Editing a minibinder against a bacterial SDR family oxidoreductase

The target is a bacterial SDR family oxidoreductase: MIGFTESLAKELGPSGIRVNALLPGIVEGPRIEGVFQARAESEGVPYEEVRDRVLNNVSMKRMVSAGDVAEMAVFLCSEAGKNISGQSISVCGNVENL

The starting binder is: QHNYLTFIIDKNGKIIKVYPKVGKRPPLPYPFDRSLSIEEMYNKVVEIVEAYSDDKYLELFNQ

The predicted pose of the binder on its target:
Amino acid sequence: MIGFTESLAKELGPSGIRVNALLPGIVEGPRIEGVFQARAESEGVPYEEVRDRVLNNVSMKRMVSAGDVAEMAVFLCSEAGKNISGQSISVCGNVENL
Amino acid sequence: QHNYLTFIIDKNGKIIKVYPKVGKRPPLPYPFDRSLSIEEMYNKVVEIVEAYSDDKYLELFNQ
Repeated sequence: MIGFTESLAKELGPSGIRVNALLPGIVEGPRIEGVFQARAESEGVPYEEVRDRVLNNVSMKRMVSAGDVAEMAVFLCSEAGKNISGQSISVCGNVENL
Repeated sequence: QHNYLTFIIDKNGKIIKVYPKVGKRPPLPYPFDRSLSIEEMYNKVVEIVEAYSDDKYLELFNQ
């Protein structure tokens, strides 16, 4: 399948412009923590049980940070990334069901 | 798997813009100043990810 990212990479490649997508997984932060807490209260279970149930969908059993995604973006901008274009890269710890 | 950030990177390694794709909405570009340092680009990407990450966890709870 040719997606938006791949199509732009084809069009802009001759100009030396690279186009890549990053797909964040479950990104840690106060909003998702609040969602976990609200669900735990609704179900009458500990917070950790809700969090762990969600993380069971992630092979590495952890969330990612916004910084994890930004580090990958900077890597793609660097000399190491100069031949990387048209790619979609998940930063997710392997989210199995999405 | 449906929310993503598409980065347009010029030949000098500068992000020109980011298209955050959220749900069914067309992506809106988030433009970058090409004079930004690596640290400033990093921080701006952090802001974008924080602004556009929350909708993805709602999909997990709705399954």

All structures and binding outcomes here are computed predictions, not measurements.

Q: How does p.Ile9Phe/p.Asp54Ser alter binding relative to the parent, meaning the best design so far? Binder Ile9, on the first strand, touches target Arg18, Leu76 and Cys77, while Asp54, on the binder's helix, has no steady contact.

A: Predicted binding is about the same, so the starting design remains the parent. Phe9 keeps the same partners, suggesting room for a larger hydrophobic side chain, and Ser54 hydrogen-bonds to the backbone of target Val27.

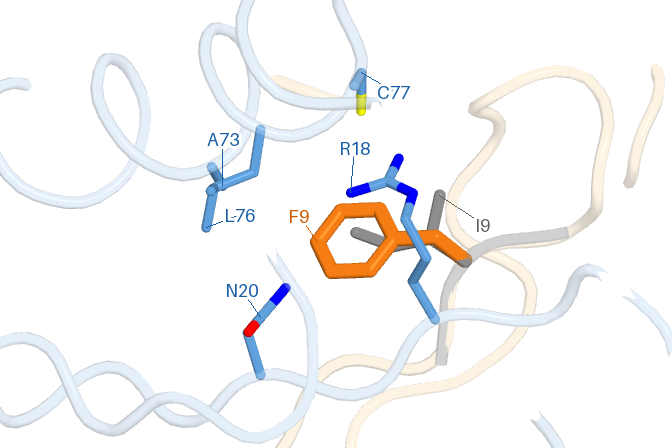
Edit p.Ile9Phe, with the old side chain gray, the new one orange, and target Arg18, Leu76, Cys77 and their neighbors blue. These views use one predicted model apiece and draw its polar contacts as dashes; a bond that most other predictions lack is treated as absent in the text.

Q: True or false: p.Leu5Phe/p.Val49Ala would outperform the parent. Binder Leu5 pairs backbones with target Leu22, and Val49 rests against target Val27, Ala66 and Val69.

A: False, it is predicted to do far worse. Phe5 adds packing against target Leu22, Pro24 and Val69, while Ala49 no longer reaches Val27. The ring may crowd this patch, or alanine may underfill it.

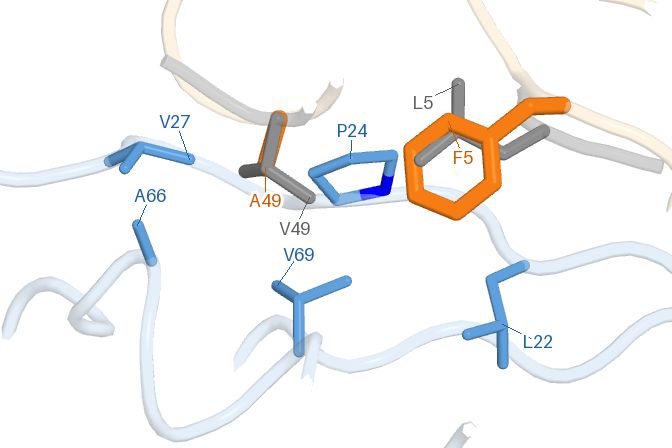
Edits p.Leu5Phe/p.Val49Ala beside target Leu22, Pro24, Val27, Ala66 and Val69.

Q: Is p.Thr6Phe/p.Tyr57Asp worth making? Binder Thr6 touches target Phe4 and hydrogen-bonds to target Thr5; Tyr57 has no steady partner.

A: Probably not; binding is predicted to fall sharply. The mutant cannot be placed reliably on the target, so no contacts explain the loss. One guess is that phenylalanine is too bulky for threonine's site.

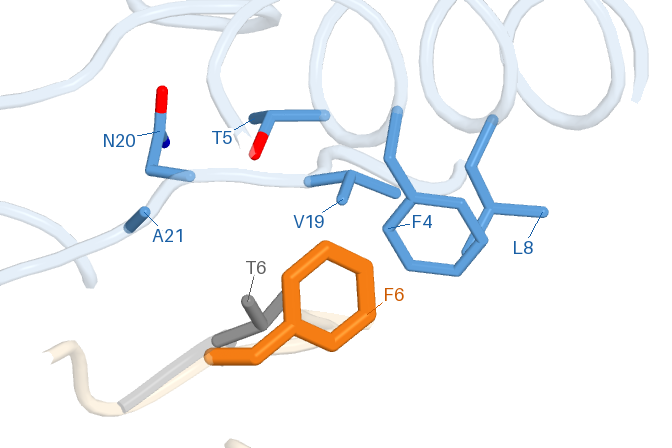
Edit p.Thr6Phe beside target Phe4, Thr5, Leu8 and Val19.

Q: How does p.Phe7Met/p.Asp54Tyr alter the interaction? Binder Phe7 pairs backbones with target Asn20 and lies against Leu22 and Ala73; Asp54 makes no lasting contact.

A: The modelled interaction is greatly diminished. Met7 keeps those partners and adds target Leu76, and Tyr54 reaches target Arg31 and Val35. The contacts do not explain the drop, though methionine may fill the site less well than a flat ring.

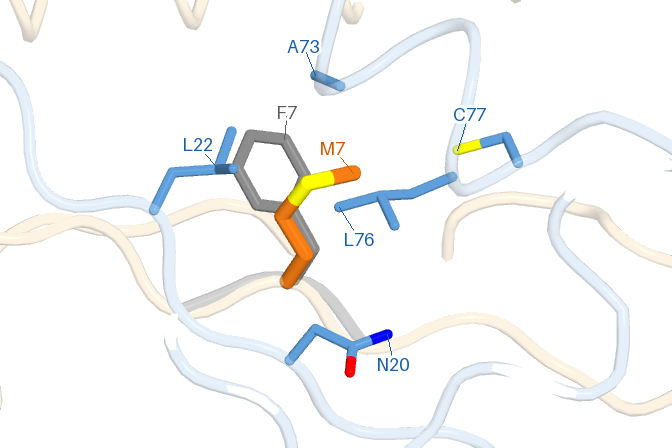
Edit p.Phe7Met among target Asn20, Leu22, Ala73 and Leu76.

Q: True or false: p.Asn3His/p.Leu58Asp would outperform the parent. Binder Asn3 grazes target Leu23 and Pro24, and Leu58 has no steady contact.

A: True, it is predicted to bind better, and it becomes the parent. His3 only brushes target Leu23, but Asp58 forms a salt bridge with target Arg31. Elsewhere, binder Leu5, Lys11 and Ile16 gain contacts with target Pro24, Gly16 and Ile17, respectively. The charge pair plausibly helps, though neither edit is tested alone.

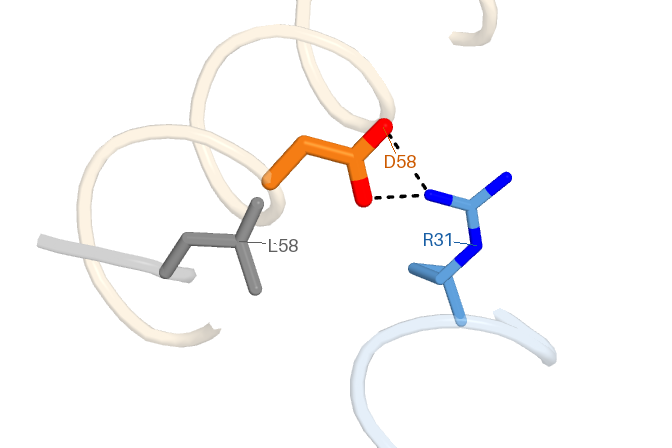
Edit p.Leu58Asp near target Arg31, with the old binder laid onto the new pose.

Q: Is p.Ile9Asp/p.Tyr42Leu worth trying? Binder Ile9 touches target Arg18, Leu76 and Cys77, and Tyr42 covers Gly67, Ala70, Glu71 and Val74 on a target helix.

A: Probably not; binding is predicted to fall. Asp9 gains a salt bridge with target Arg18 but loses Leu76, and Leu42 loses target Gly67. The new charge pair may not repay the lost packing and the cost of putting a carboxylate beside a hydrophobic patch.

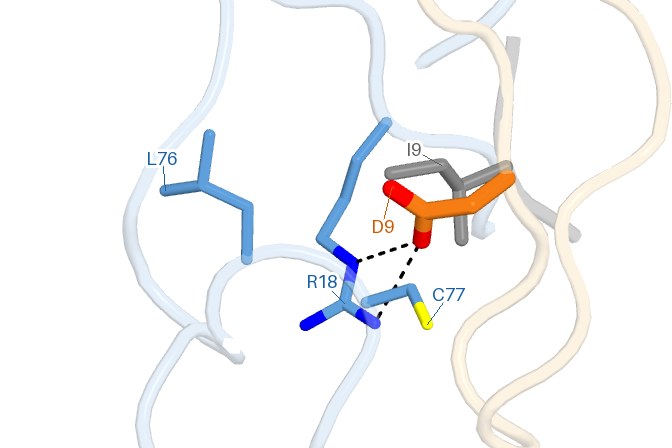
Edit p.Ile9Asp beside target Arg18, Leu76 and Cys77.

Q: What does p.Tyr4Trp/p.Val49Ile do to the interaction? Binder Tyr4 touches target Met1 and Leu23, and Val49 meets target Val27, Ala66 and Val69.

A: The predicted interaction is diminished. Both larger residues keep their partners, but the binder loses Asp58's salt bridge, Lys11's backbone bond and Tyr52's contact with target Pro24. Extra bulk may nudge the chains out of their fit.

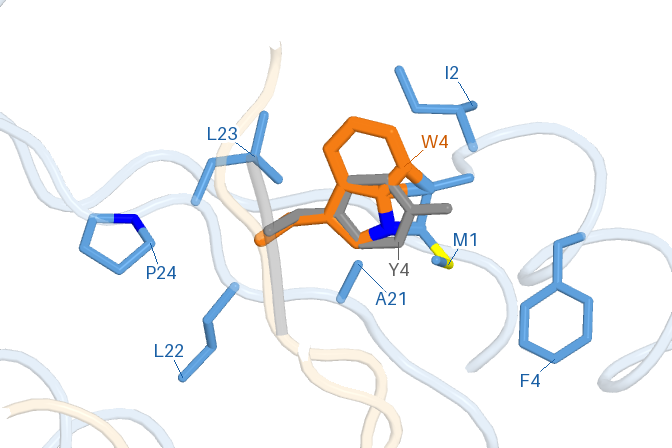
Edit p.Tyr4Trp among target Met1, Ile2, Phe4 and Leu23.

Q: True or false: p.Pro27Met/p.Lys56Leu would beat the parent. Binder Pro27, in a loop, currently has no steady contact, while Lys56 hydrogen-bonds to the backbone of target Pro24 and Gly25.

A: True, better binding is predicted, and both edits join the parent. Met27 settles against target Phe4, whereas Leu56 gives up the hydrogen bonds and only grazes target Leu98. Covering an aromatic ring with a flexible hydrophobic side chain is a likely benefit, although either edit could contribute.

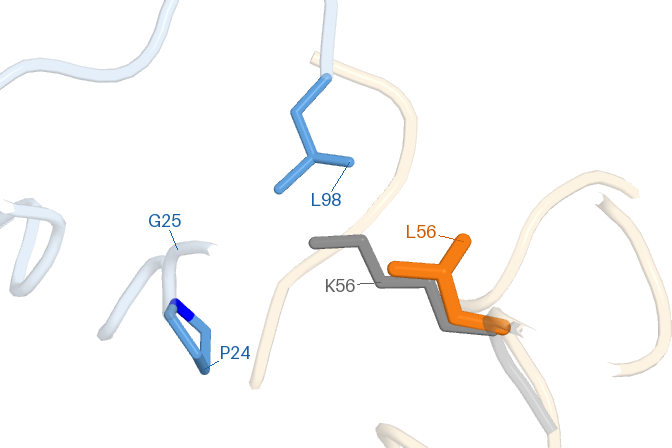
Edit p.Lys56Leu near target Pro24, Gly25 and Leu98.

Q: Would p.Asp10Val/p.Asp54Gln be worth it? Binder Asp10, in a loop, skims target Gly16, Ile17 and Arg18, and Asp54 now leans on target Arg31.

A: Probably not; a large loss of binding is predicted. Val10 pairs backbones with target Arg18 and touches Cys77, and Gln54 hydrogen-bonds to target Arg31. However, the binder shifts, and its Thr6 replaces Leu5 as the backbone partner of target Leu22. This altered strand pairing may outweigh the local gains.

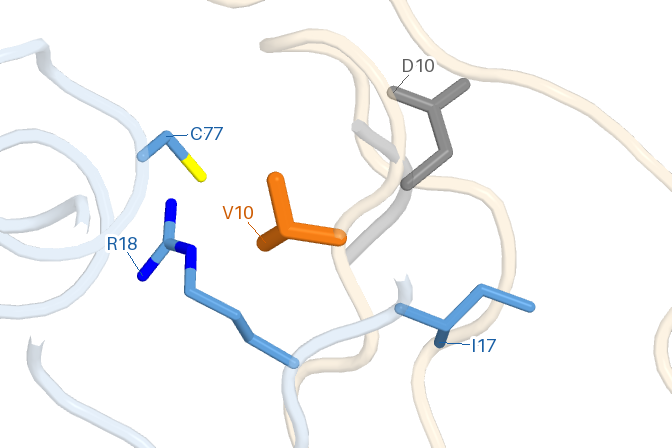
Edit p.Asp10Val beside target Ile17, Arg18 and Cys77.

Q: How does p.Met27Leu/p.Ser53Ala alter the interaction? Binder Met27 lies against target Phe4, and Ser53 against target Val27.

A: The predicted interaction is essentially unaltered, so the parent stays. Leu27 and Ala53 keep the same partners, suggesting that another hydrophobic residue serves at 27 and another small one at 53.

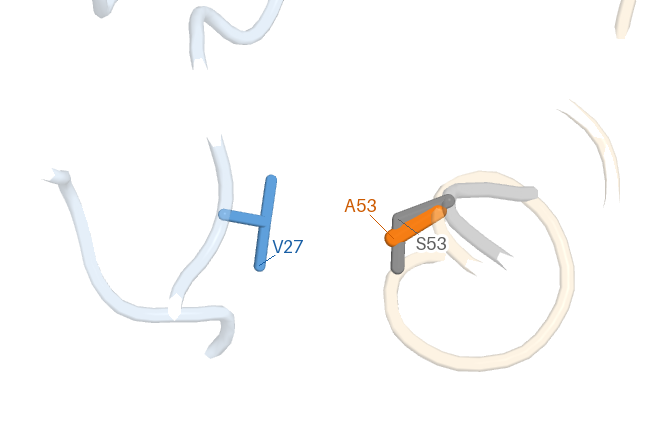
Edit p.Ser53Ala beside target Val27.

Q: True or false: p.Tyr52Val/p.Ser53Leu would outperform the parent. Binder Tyr52 rests on target Pro24, and Ser53 on target Val27.

A: False, it is expected to underperform. Val52 has no steady contact, while Leu53 still touches target Val27. Aromatic rings sit well against proline, so losing tyrosine may be costly, though leucine could also be too large.

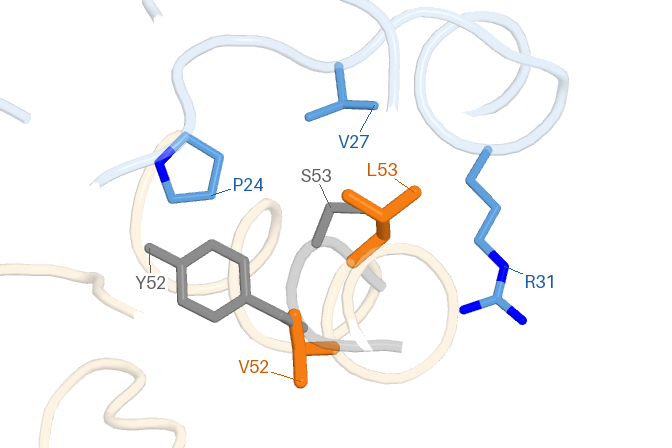
Edits p.Tyr52Val/p.Ser53Leu near target Pro24, Val27 and Arg31.

Q: Is p.Tyr52Met/p.Leu60Ile worth making? Binder Tyr52 contacts target Pro24, and Leu60 just brushes target Leu98.

A: Probably not; weaker binding is predicted. Met52 scarcely reaches target Pro24, although Ile60 now packs against target Leu98 and binder His3 gains contacts. The result again suggests that the ring at 52 matters, without isolating it.

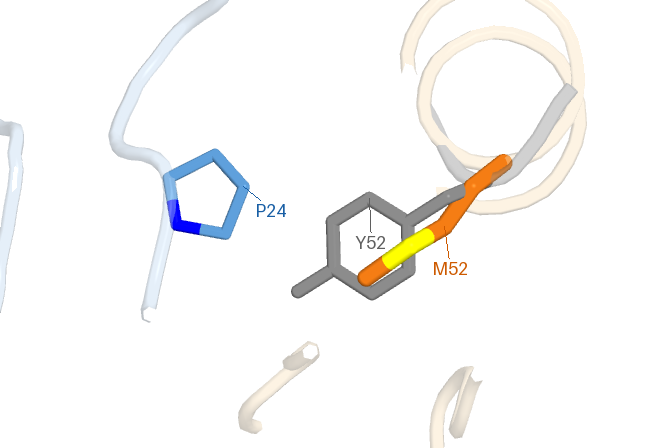
Edit p.Tyr52Met beside target Pro24.

Q: How does p.Tyr4Leu/p.Leu60Arg change the interaction? Binder Tyr4 now touches target Ile2 and Leu23, and Leu60 grazes target Leu98.

A: The computed interaction is diminished. Leu4 trades target Ile2 for Ala21, Arg60 lies against target Leu98, and binder Met27 loses target Phe4. Leucine may lack tyrosine's reach, and a charged residue may suit its hydrophobic neighbor poorly.

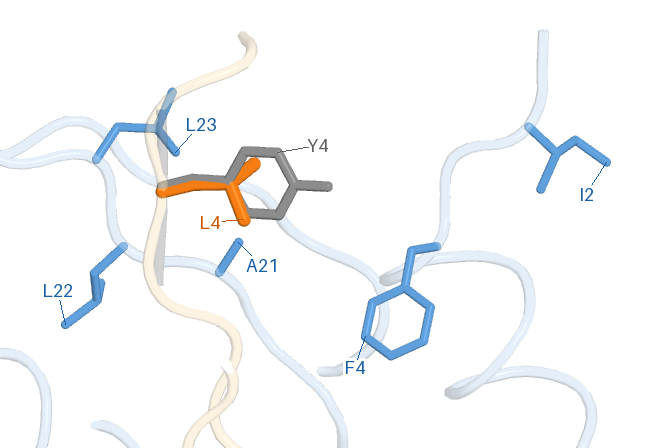
Edit p.Tyr4Leu among target Ile2, Phe4, Ala21 and Leu23.

Q: True or false: p.Thr6Ser/p.Asp58Glu would beat the parent. Binder Thr6 touches target Phe4 and Thr5, hydrogen-bonding to the latter, and Asp58 forms a salt bridge with target Arg31.

A: False, the two roughly tie in predicted binding, and the parent stays. Ser6 keeps the hydrogen bond and the contact with target Phe4, so a small hydroxyl side chain seems sufficient. Glu58 hardly meets target Arg31, which cautions against treating that salt bridge as essential.

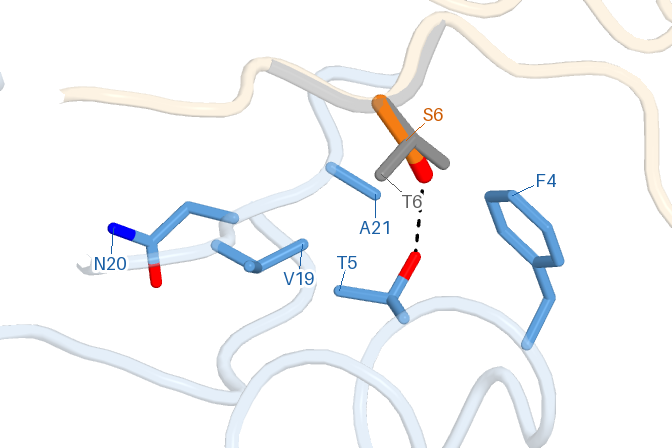
Edit p.Thr6Ser beside target Phe4, Thr5 and Val19.

Q: Is p.Leu5Met/p.Tyr52Arg worth trying? Binder Leu5 pairs backbones with target Leu22, and Tyr52 sits on target Pro24.

A: Probably not; binding is predicted to drop steeply. Met5 keeps the backbone bond, but Arg52 finds no steady partner, and binder Ile16 loses target Ile17. Removing the ring is again a plausible cost, perhaps compounded by the strand edit.

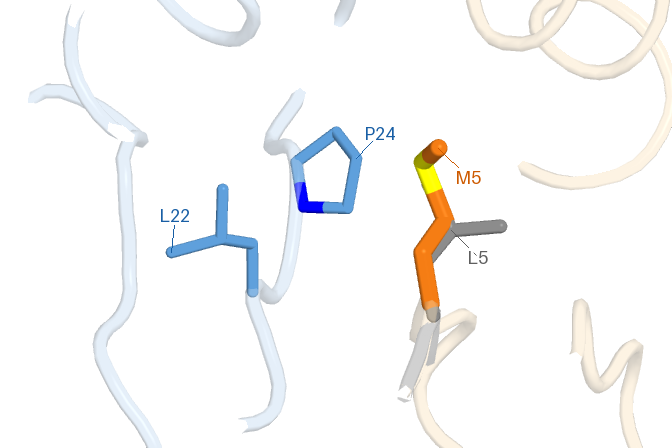
Edit p.Leu5Met beside target Leu22 and Pro24.

Q: How does p.Phe7Tyr/p.Tyr57Arg alter the interaction? Binder Phe7 lies against target Leu22 and Ala73. Binder Tyr57 now hydrogen-bonds to the backbone of target Val27 and touches Arg31 and Ile32.

A: The predicted interaction is greatly diminished. Both new residues keep the old contacts, which therefore do not explain the loss. Tyr7 may bury a hydroxyl in a nonpolar site, or Arg57 may repel target Arg31.

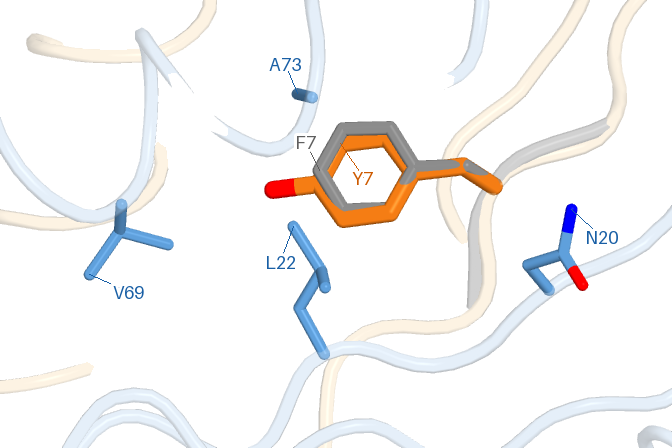
Edit p.Phe7Tyr among target Asn20, Leu22, Val69 and Ala73.

The best design overall carries p.Asn3His/p.Pro27Met/p.Lys56Leu/p.Leu58Asp and is predicted to bind far better than the start, with a confidently modelled interface. Its sequence is: QHHYLTFIIDKNGKIIKVYPKVGKRPMLPYPFDRSLSIEEMYNKVVEIVEAYSDDLYDELFNQ

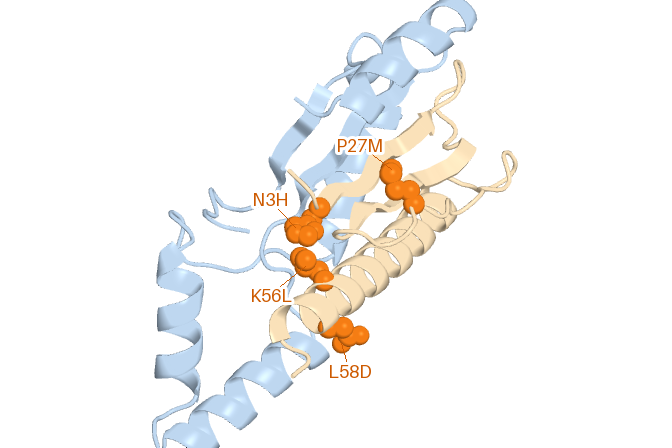
The whole final complex, with the target pale blue, the binder pale orange and the side chains that differ from the start as orange spheres.

The predictions favor a binder whose strand pairs through Leu5, Phe7 and Ile9 with the backbone of target Leu22, Asn20 and Arg18. Because edits come in pairs, individual preferences are inferences. Along the strand they point to tyrosine at 4, leucine at 5, a small hydroxyl residue at 6, phenylalanine at 7 and a hydrophobic residue at 9. Methionine or leucine at loop position 27 can cover target Phe4.

On the binder's helix, the predictions favor Tyr42 and Val49 against the target helix running through Ala66 and Val74, tyrosine at 52 against target Pro24, and a small residue at 53. Near target Arg31, they favor tyrosine at 57 and, tentatively, an acidic residue at 58.

They argue against bulk at binder position 6, negative charge at 9, resizing Val49, removing the ring at 52, and edits that shift the strand pairing. Added contacts alone are a poor guide here, since several mutants gain them and still lose predicted binding.